# Shaping a nanobody against cytidine deaminase

The nanobody covers a patch of cytidine deaminase where the N-terminal helix lies beside a strand near the C-terminus. The patch offers exposed backbone, a hydrophobic cluster around a tryptophan, and a rim of charged side chains.

Target sequence: MDWQPLIKAAHEAIKNSYAPYSHYRVASSILGESGKIYTGVNVENASYGLTVCAERTAIFRAISEGERKFKALFVLADGNNKPVPCGACLQVIKEFANSIPIACGTLGSEEIFLSNLNELLPYPFEFKKG

Starting nanobody: QLQLVESGGGLVQAGGSLRLSCTASGRARAMGWFRQGPGKEREFVALITYSGDIQLYADSVKGRFTISRDNAKNTLYLQMNSLKSEDTAVYYCAATNNPIVLLFNLDYWGKGTRVTVSS

Folding the sequences together gives this model.
Amino acid sequence: MDWQPLIKAAHEAIKNSYAPYSHYRVASSILGESGKIYTGVNVENASYGLTVCAERTAIFRAISEGERKFKALFVLADGNNKPVPCGACLQVIKEFANSIPIACGTLGSEEIFLSNLNELLPYPFEFKKG
Amino acid sequence: QLQLVESGGGLVQAGGSLRLSCTASGRARAMGWFRQGPGKEREFVALITYSGDIQLYADSVKGRFTISRDNAKNTLYLQMNSLKSEDTAVYYCAATNNPIVLLFNLDYWGKGTRVTVSS
């Protein structure tokens, strides 16, 4: 699939990141099964445990609008760090996706990390079926 | 030590089509096409992952070019349709086994194949 729409959406969203404490802006774009793209940005809190990552912001927005399954996820960050989703965000993605492609980019760079959910979270938490 | 050999370049009239091929000596996590026109810096054209689930295109070629790969043959293709004089360039096959991809610079490069689009 062509990823330019996901990449463009994340580039437009990242300017709305709320990161006054880390100065690390992150945006995510996620493709729903409907074909619609949703975006999210990190929203920091002075109590860091209350910070919400861009990936979860995008997922929660999409779920609130009626999506239940996702096809692809892109993450864009400002700075030199690779914006690979953390384990918590990967676990949230797994709740609503089978193995899906995941790509990550850095603002102002042609560097892109290309992977998929199974590669990044090979042993997710799942409830055992009786 | 991935070796890449391009083929399929040539002279074509504007509006025409051309298909480039690149044979790799082994498996690559991602493969792509780059090009360098006369007096210009090398630029990204398209990239595809091994599974094909991620494809990226430069805005200048989107809708006209299609990247594909045949993993059984370790061969990368670029179908170029609706060619314009601006598409005149040396086209380079490139590849990486690194999950981190630099779209301006990959790890392995072919020697290139020339495409000339005449008006």
């Amino acid at each position: 699939m062509d990823w330019q729409p996901l990449i463009k959406a994340a580039h437009e969203a990242i300017k709305n990141s709320y990161a006054p404490y880390s100065h690390y802006r992150v945006a995510s774009s996620i493709l729903g099964e409907s074909g619609k793209i949703y975006t999210g940005v990190n929203v920091e809190n002075a109590s860091y445990g209350l910070t919400v990552c861009a990936e979860r912001t995008a997922i929660f927005r999409a779920i609130s609008e009626g999506e239940r399954k996702f096809k692809a996820l892109f993450v864009l960050a400002d700075g030199n760090n690779k914006p690979v989703p953390c384990g918590a965000c990967l676990q949230v993605i797994k709740e609503f996706a089978n193995s899906i492609p995941i790509a990550c980019g850095t603002l102002g760079s042609e560097e892109i990390f290309l992977s998929n959910l199974n590669e990044l979270l090979p042993y997710p938490f799942e409830f055992k079926k009786g | 030590q991935l070796q890449l050999v391009e083929s399929g370049g040539g002279l074509v009239q504007a509006g025409g089509s051309l298909r480039l091929s690149c044979t790799a000596s082994g498996r690559a996590r991602a493969m792509g096409w780059f090009r360098q026109g006369p007096g210009k810096e090398r630029e990204f054209v398209a990239l595809i992952t091994y599974s094909g689930d991620i494809q990226l295109y430069a805005d200048s070629v989107k809708g006209r070019f299609t990247i594909s790969r045949d993993n059984a043959k370790n061969t990368l293709y670029l179908q170029m349709n609706s060619l314009k004089s601006e598409d005149t360039a040396v086209y380079y096959c490139a590849a990486t086994n690194n999950p981190i991809v630099l779209l301006f610079n990959l790890d392995y490069w072919g020697k290139g194949t020339r495409v000339t689009v005449s008006s």

Every structure and binding outcome here comes from computation, not from experiment. Residues are numbered sequentially along each chain, without an antibody scheme. Each step mutates the parent, meaning the best binder so far.

At the start, binder Pro99, Val101 and Leu103 pair their backbones with target Leu114, Ile112 and Glu110. Binder Ile54 and Leu56 rest against target Trp3, and binder Arg29 forms a salt bridge with target Glu119.

## Step 1: leucine 56 to tyrosine, leucine 103 to isoleucine

One would expect this variant to bind far more weakly than the parent. Both leucines touch target Ile112 in the parent, but the variant has no reliable pose. A bulkier ring or altered branching may fit poorly there.

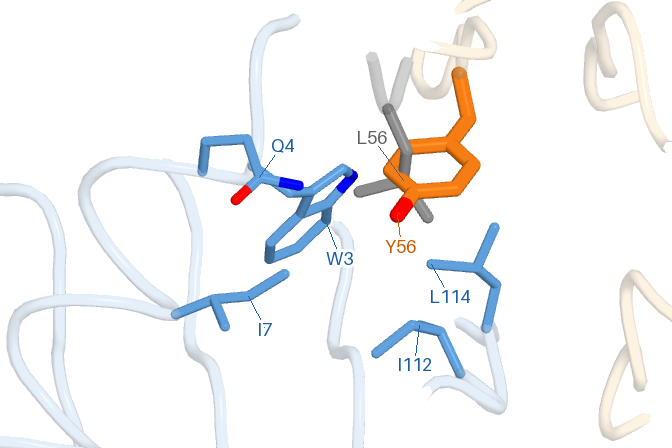
Leucine 56 to tyrosine near target Trp3 and Ile112, with the old side chain gray, the new one orange and target residues blue. Dashes in these pictures mark polar contacts in a single prediction; the text counts only contacts that most of the models share.

## Step 2: leucine 103 to lysine, phenylalanine 104 to alanine

Swapped into the parent, these mutations severely impair predicted binding. Both original residues lie against target Glu110. Lysine could in principle pair with that acid, but the variant cannot be placed confidently, perhaps because it gives up hydrophobic packing.

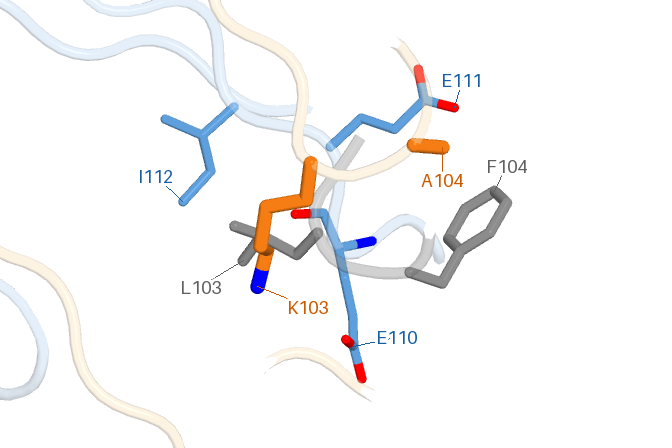
Leucine 103 to lysine and phenylalanine 104 to alanine, beside target Glu110, Glu111 and Ile112.

## Step 3: leucine 56 to threonine, leucine 102 to methionine

This variant's modelled engagement with the target fades sharply. In the parent, Leu56 meets target Trp3 and Ile112, and Leu102 meets target Glu111. Threonine may offer too little nonpolar surface, though the new contacts are uncertain.

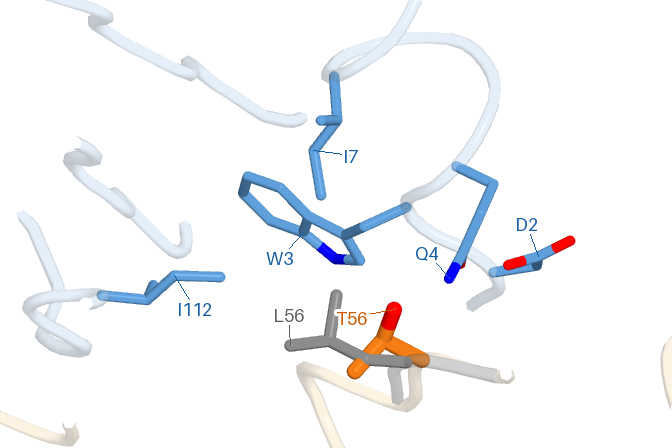
Leucine 56 to threonine, overlaid on the parent's pose near target Trp3 and Ile112.

## Step 4: arginine 29 to serine, glutamine 55 to serine

Against the parent, this variant's computed binding is judged far worse, and no dependable pose emerges. Serine cannot reproduce the salt bridge from Arg29 to target Glu119, a plausible cost. Gln55 bonds to target Met1 and Trp3 through its backbone, which serine could also do.

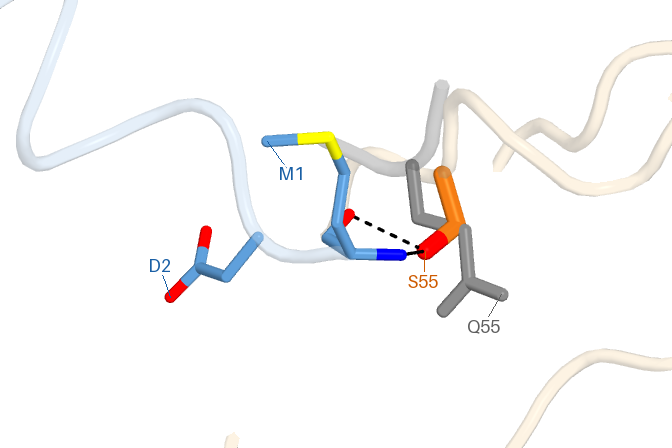
Glutamine 55 to serine beside target Met1 and Asp2.

## Step 5: threonine 49 to asparagine, glutamine 55 to threonine

Relative to the parent, this pair is predicted to bind much worse. Beforehand, Thr49 touches target Leu114 and Gln55 holds the target's N-terminal backbone. The variant's placement is uncertain, so contacts cannot explain the loss.

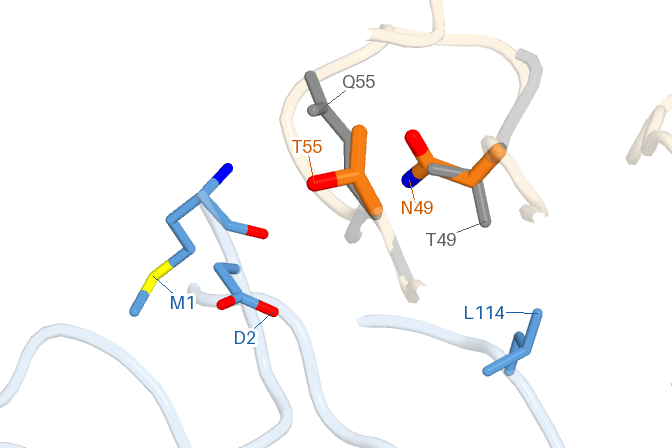
Threonine 49 to asparagine and glutamine 55 to threonine, overlaid on the parent's pose near target Met1, Asp2 and Leu114.

## Step 6: aspartate 53 to valine, isoleucine 54 to leucine

One would expect far weaker binding from this variant. Both original residues contact target Pro101, and Ile54 also reaches target Trp3 and Leu114. No trustworthy pose remains, suggesting that hydrophobicity alone does not satisfy this patch. The starting design is still the parent.

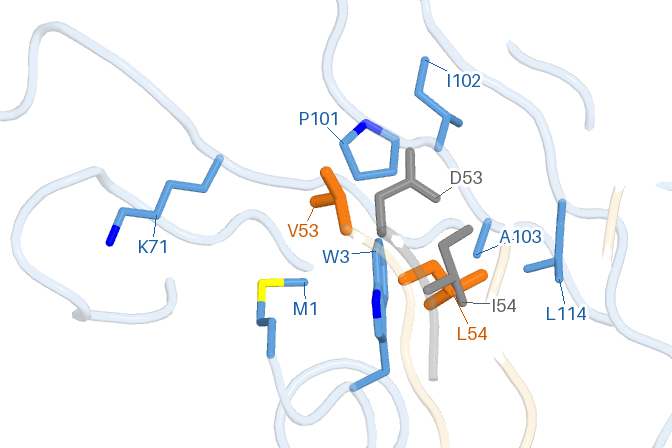
Aspartate 53 to valine and isoleucine 54 to leucine near target Trp3, Pro101 and Leu114.

## Step 7: isoleucine 100 to tyrosine, phenylalanine 104 to serine

These mutations greatly boost predicted binding, and both carry forward. Where Ile100 touches only target Lys82, tyrosine spreads across target Lys82, Glu111 and Phe113. Ser104 replaces packing against target Glu110 with side-chain and backbone hydrogen bonds, which plausibly suit a carboxylate better. Binder Leu102 also gains contact with that glutamate. Either mutation, or both, could supply the gain.

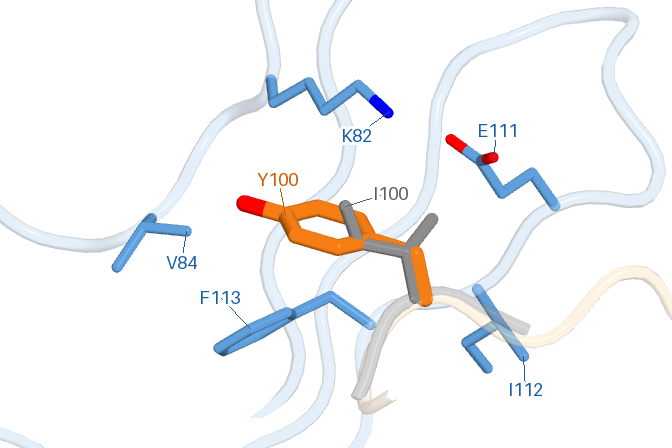
Isoleucine 100 to tyrosine beside target Lys82, Glu111 and Phe113.

## Step 8: isoleucine 54 to phenylalanine, leucine 102 to arginine

Modelled engagement intensifies, and this variant becomes the parent. Phe54 keeps target Trp3 and Leu114 while exchanging target Pro101 for Ala103 and Ile112, so the ring may fill the hydrophobic cluster better. Arg102 keeps contact with target Glu111 but loses Glu110, although its positive charge should suit this acidic neighbourhood.

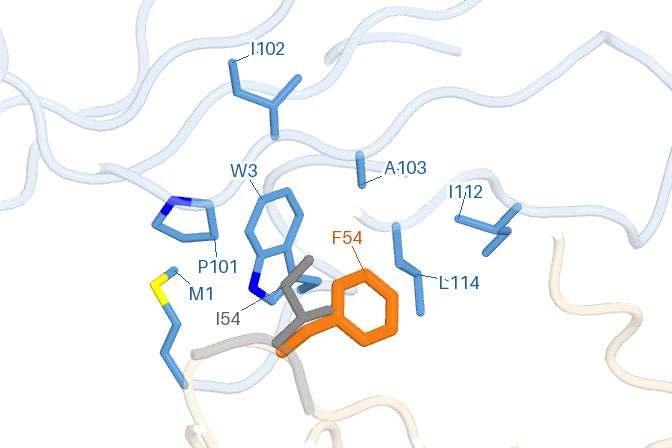
Isoleucine 54 to phenylalanine among target Trp3, Ala103, Ile112 and Leu114.

## Step 9: leucine 56 to tyrosine, tyrosine 100 to isoleucine

Computed binding is judged far worse than the parent's. Binder position 56 moves from target Gln4 and Ile7 to Trp3, Ile7 and Ile112. Ile100 keeps target Phe113 but trades Lys82 and Glu111 for Leu120. The whole pose shifts: binder Val101 now bonds to the backbone of target Leu114, and binder Arg29 loses its bond there. This altered strand pairing may be the cost.

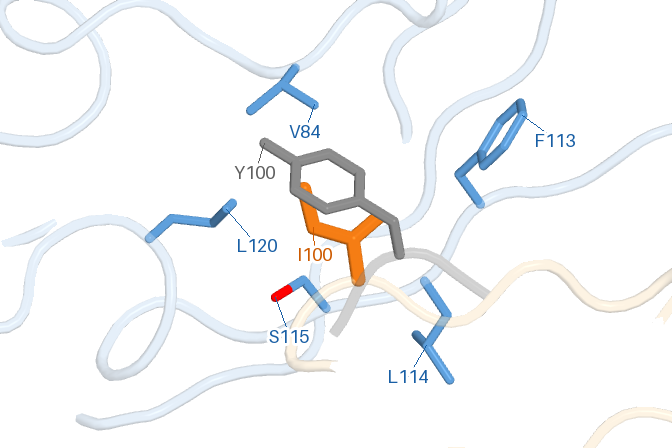
Tyrosine 100 to isoleucine near target Phe113 and Leu120, with the parent overlaid on the new pose.

## Step 10: leucine 47 to isoleucine, valine 101 to isoleucine

Relative to the parent, this variant is predicted to bind much worse. Binder position 47 loses a marginal contact with target Leu114. Ile101, like valine, bonds to the backbone of target Ile112 and leans on Leu114. Such small contact changes do not explain the drop.

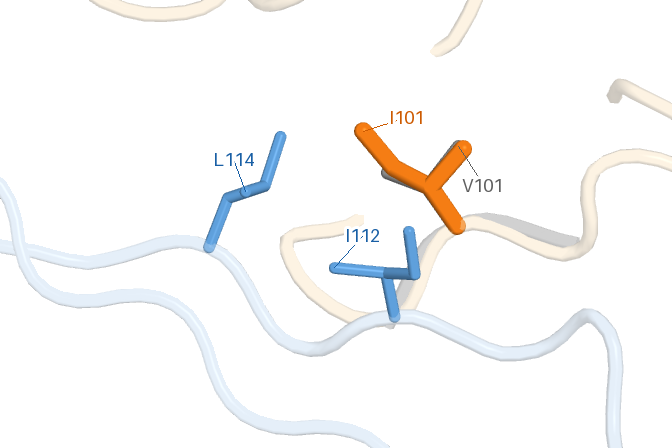
Valine 101 to isoleucine beside target Ile112 and Leu114.

## Step 11: phenylalanine 54 to leucine, serine 104 to isoleucine

One would expect this pair to bind far more weakly than the parent. Leu54 retains target Trp3 and Leu114 but loses Ala103 and Ile112. Ile104 presses against target Glu110, which serine only grazes in this parent. An underfilled cluster and a nonpolar group beside a charge could both contribute.

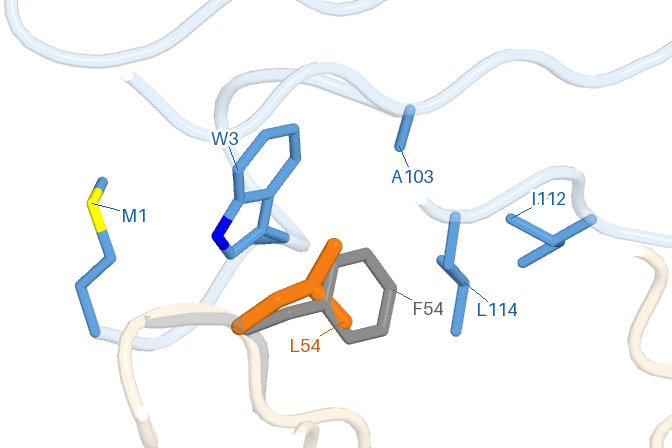
Phenylalanine 54 to leucine among target Trp3, Ala103, Ile112 and Leu114.

## Step 12: tyrosine 100 to histidine, leucine 103 to phenylalanine

Swapped into the parent, these mutations impair predicted binding. His100 keeps target Lys82 and Phe113 and turns the Glu111 contact into a hydrogen bond. Phe103 keeps its hold on target Glu110 and adds Ile112. Binder Asp53 loses a backbone bond to target Met1, but the contacts give no clear cause.

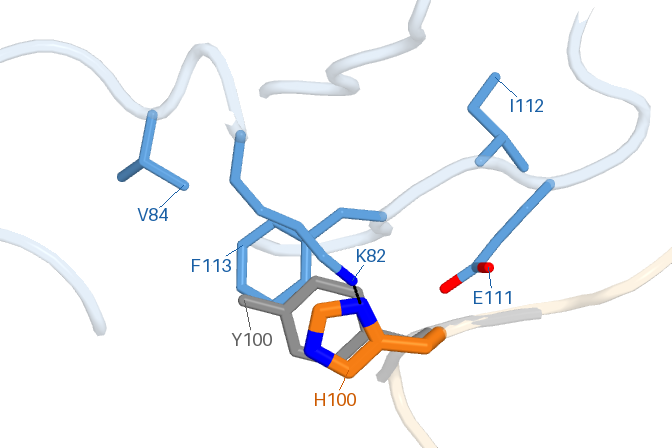
Tyrosine 100 to histidine beside target Lys82, Glu111 and Phe113.

## Step 13: threonine 49 to asparagine, tyrosine 100 to threonine

Engagement with the target is predicted to strengthen, and both mutations enter the parent. Asn49, like threonine, only brushes target Leu114. Thr100 keeps target Glu111 while giving up Lys82 and Phe113, and binder Asp53 again loses its bond to target Met1. The contacts leave the gain unexplained, but a ring at position 100 appears dispensable.

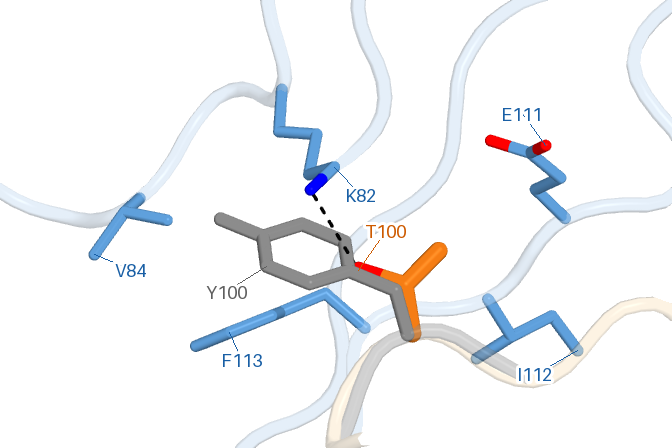
Tyrosine 100 to threonine near target Lys82, Glu111 and Phe113.

## Step 14: glutamine 55 to threonine, threonine 100 to arginine

Computed binding is judged roughly equivalent, so the parent stays. Thr55 preserves the backbone bonds to target Met1 and Trp3, and replaces packing against Met1 with hydrogen bonds to the Met1 and Asp2 backbone. Arg100 keeps target Glu111 but also meets the like charge of target Lys82. A gain and a penalty may cancel, or both may be small.

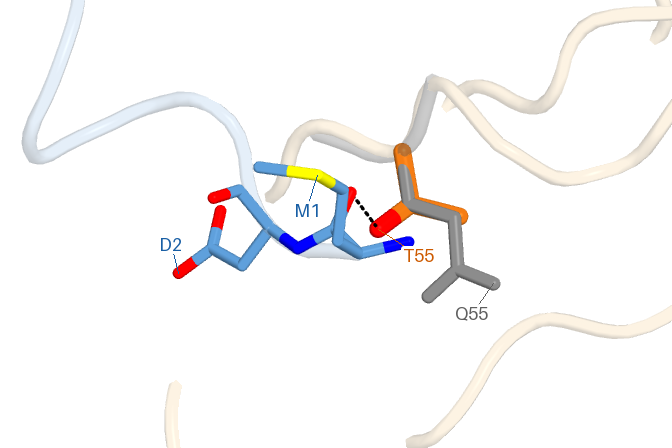
Glutamine 55 to threonine beside target Met1 and Asp2.

## Step 15: aspartate 53 to tryptophan, threonine 100 to tyrosine

Relative to the parent, this variant is predicted to bind far worse. Trp53 keeps aspartate's contacts, adds a backbone bond to target Met1, and lies against target Trp3, Leu114 and Ser115. Tyr100 regains target Lys82 and Phe113. Because earlier parents accommodate that tyrosine, the bulky tryptophan is the likelier culprit, though it is not tested alone.

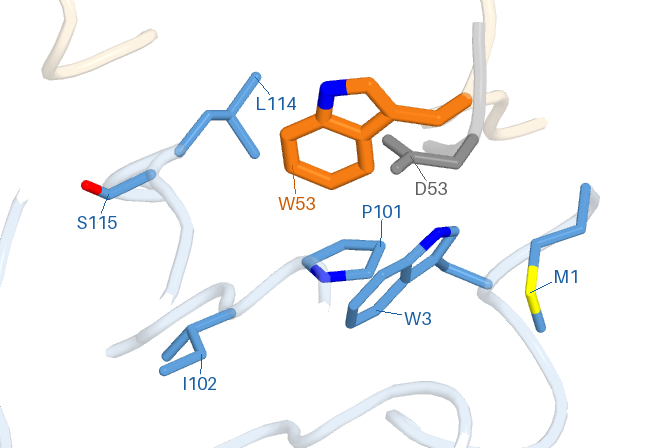
Aspartate 53 to tryptophan near target Trp3, Pro101, Leu114 and Ser115.

## Step 16: leucine 56 to tyrosine, threonine 100 to isoleucine

One would expect much weaker binding here than from the parent. Tyr56 adds target Ile112 to Gln4 and Ile7, while Ile100 leaves target Glu111 for Phe113 and Leu120. As in step 9, the pose shifts and binder Val101 replaces Arg29 in bonding to the backbone of target Leu114. The repeat suggests that this combination disturbs the strand alignment.

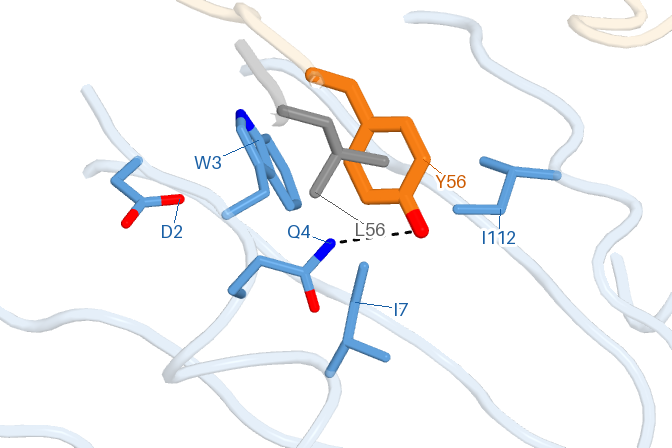
Leucine 56 to tyrosine near target Gln4, Ile7 and Ile112.

## Step 17: glycine 52 to tyrosine, serine 104 to phenylalanine

These mutations strongly impair modelled binding. Tyr52, like glycine, hardly reaches target Met1. Phe104 replaces the hydrogen bond to target Glu110 with packing, and binder Leu56 loses target Ile7. Losing either the polar contact or glycine's backbone freedom could be responsible.

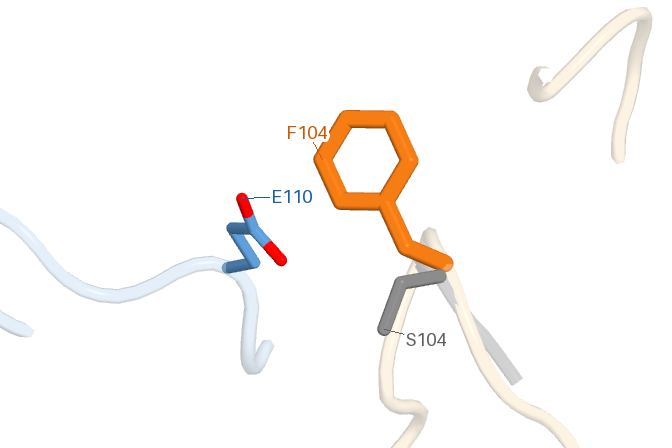
Serine 104 to phenylalanine beside target Glu110.

## Step 18: asparagine 49 to threonine, aspartate 53 to asparagine

This variant's predicted engagement fades. Binder position 49 still skims target Leu114, and Asn53 keeps aspartate's backbone bond to target Trp3 and contact with target Pro101. Elsewhere, binder Leu103 loses target Ile112, but contacts at the mutated sites offer no explanation.

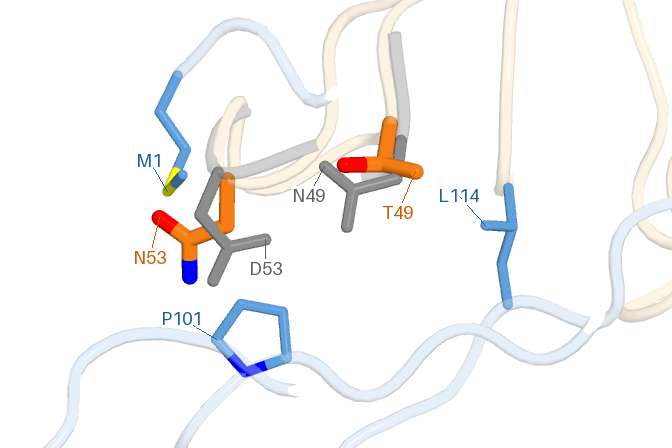
Asparagine 49 to threonine and aspartate 53 to asparagine near target Met1, Pro101 and Leu114.

## The final design

The best design is the step 13 variant, predicted to bind far better than the start, with a confidently modelled interface. It carries Asn49, Phe54, Thr100, Arg102 and Ser104.

Final sequence: QLQLVESGGGLVQAGGSLRLSCTASGRARAMGWFRQGPGKEREFVALINYSGDFQLYADSVKGRFTISRDNAKNTLYLQMNSLKSEDTAVYYCAATNNPTVRLSNLDYWGKGTRVTVSS

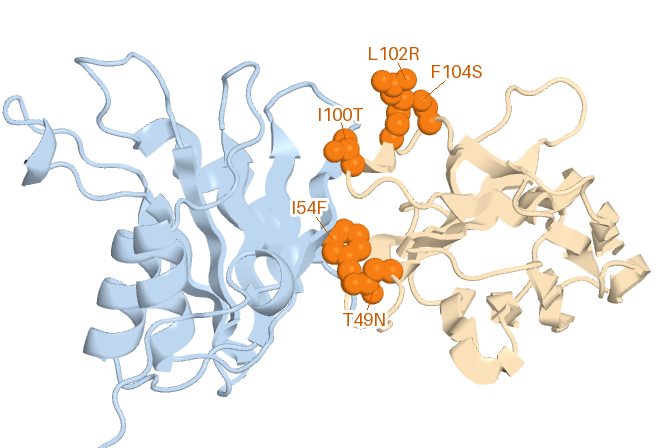
The final complex, with the target pale blue, the binder pale orange and side chains that differ from the start as orange spheres.

## What this target wants from a binder

The predictions favor two stretches of backbone pairing: binder Pro99, Val101 and Leu103 along the target strand, and binder position 55 against the target's N-terminus. Binder Arg29 adds a salt bridge to target Glu119.

Side-chain preferences are inferences, since mutations always come in pairs. The predictions favor phenylalanine at binder position 54 to fill the cluster around target Trp3, and leucine at 56 against the helix. On the acidic rim they favor a small hydrogen-bonding residue at 104 and arginine at 102, which forms salt bridges with target Glu110 and Glu111 in the final model. Binder position 100 is more permissive, with tyrosine, threonine and arginine all appearing in well-ranked designs.

They disfavor large hydrophobic residues at binder positions 53 and 104, leucine at 54, and Tyr56 combined with Ile100. Extra contact alone is a poor guide, so bulkier side chains deserve particular caution wherever they might shift the backbone pairing.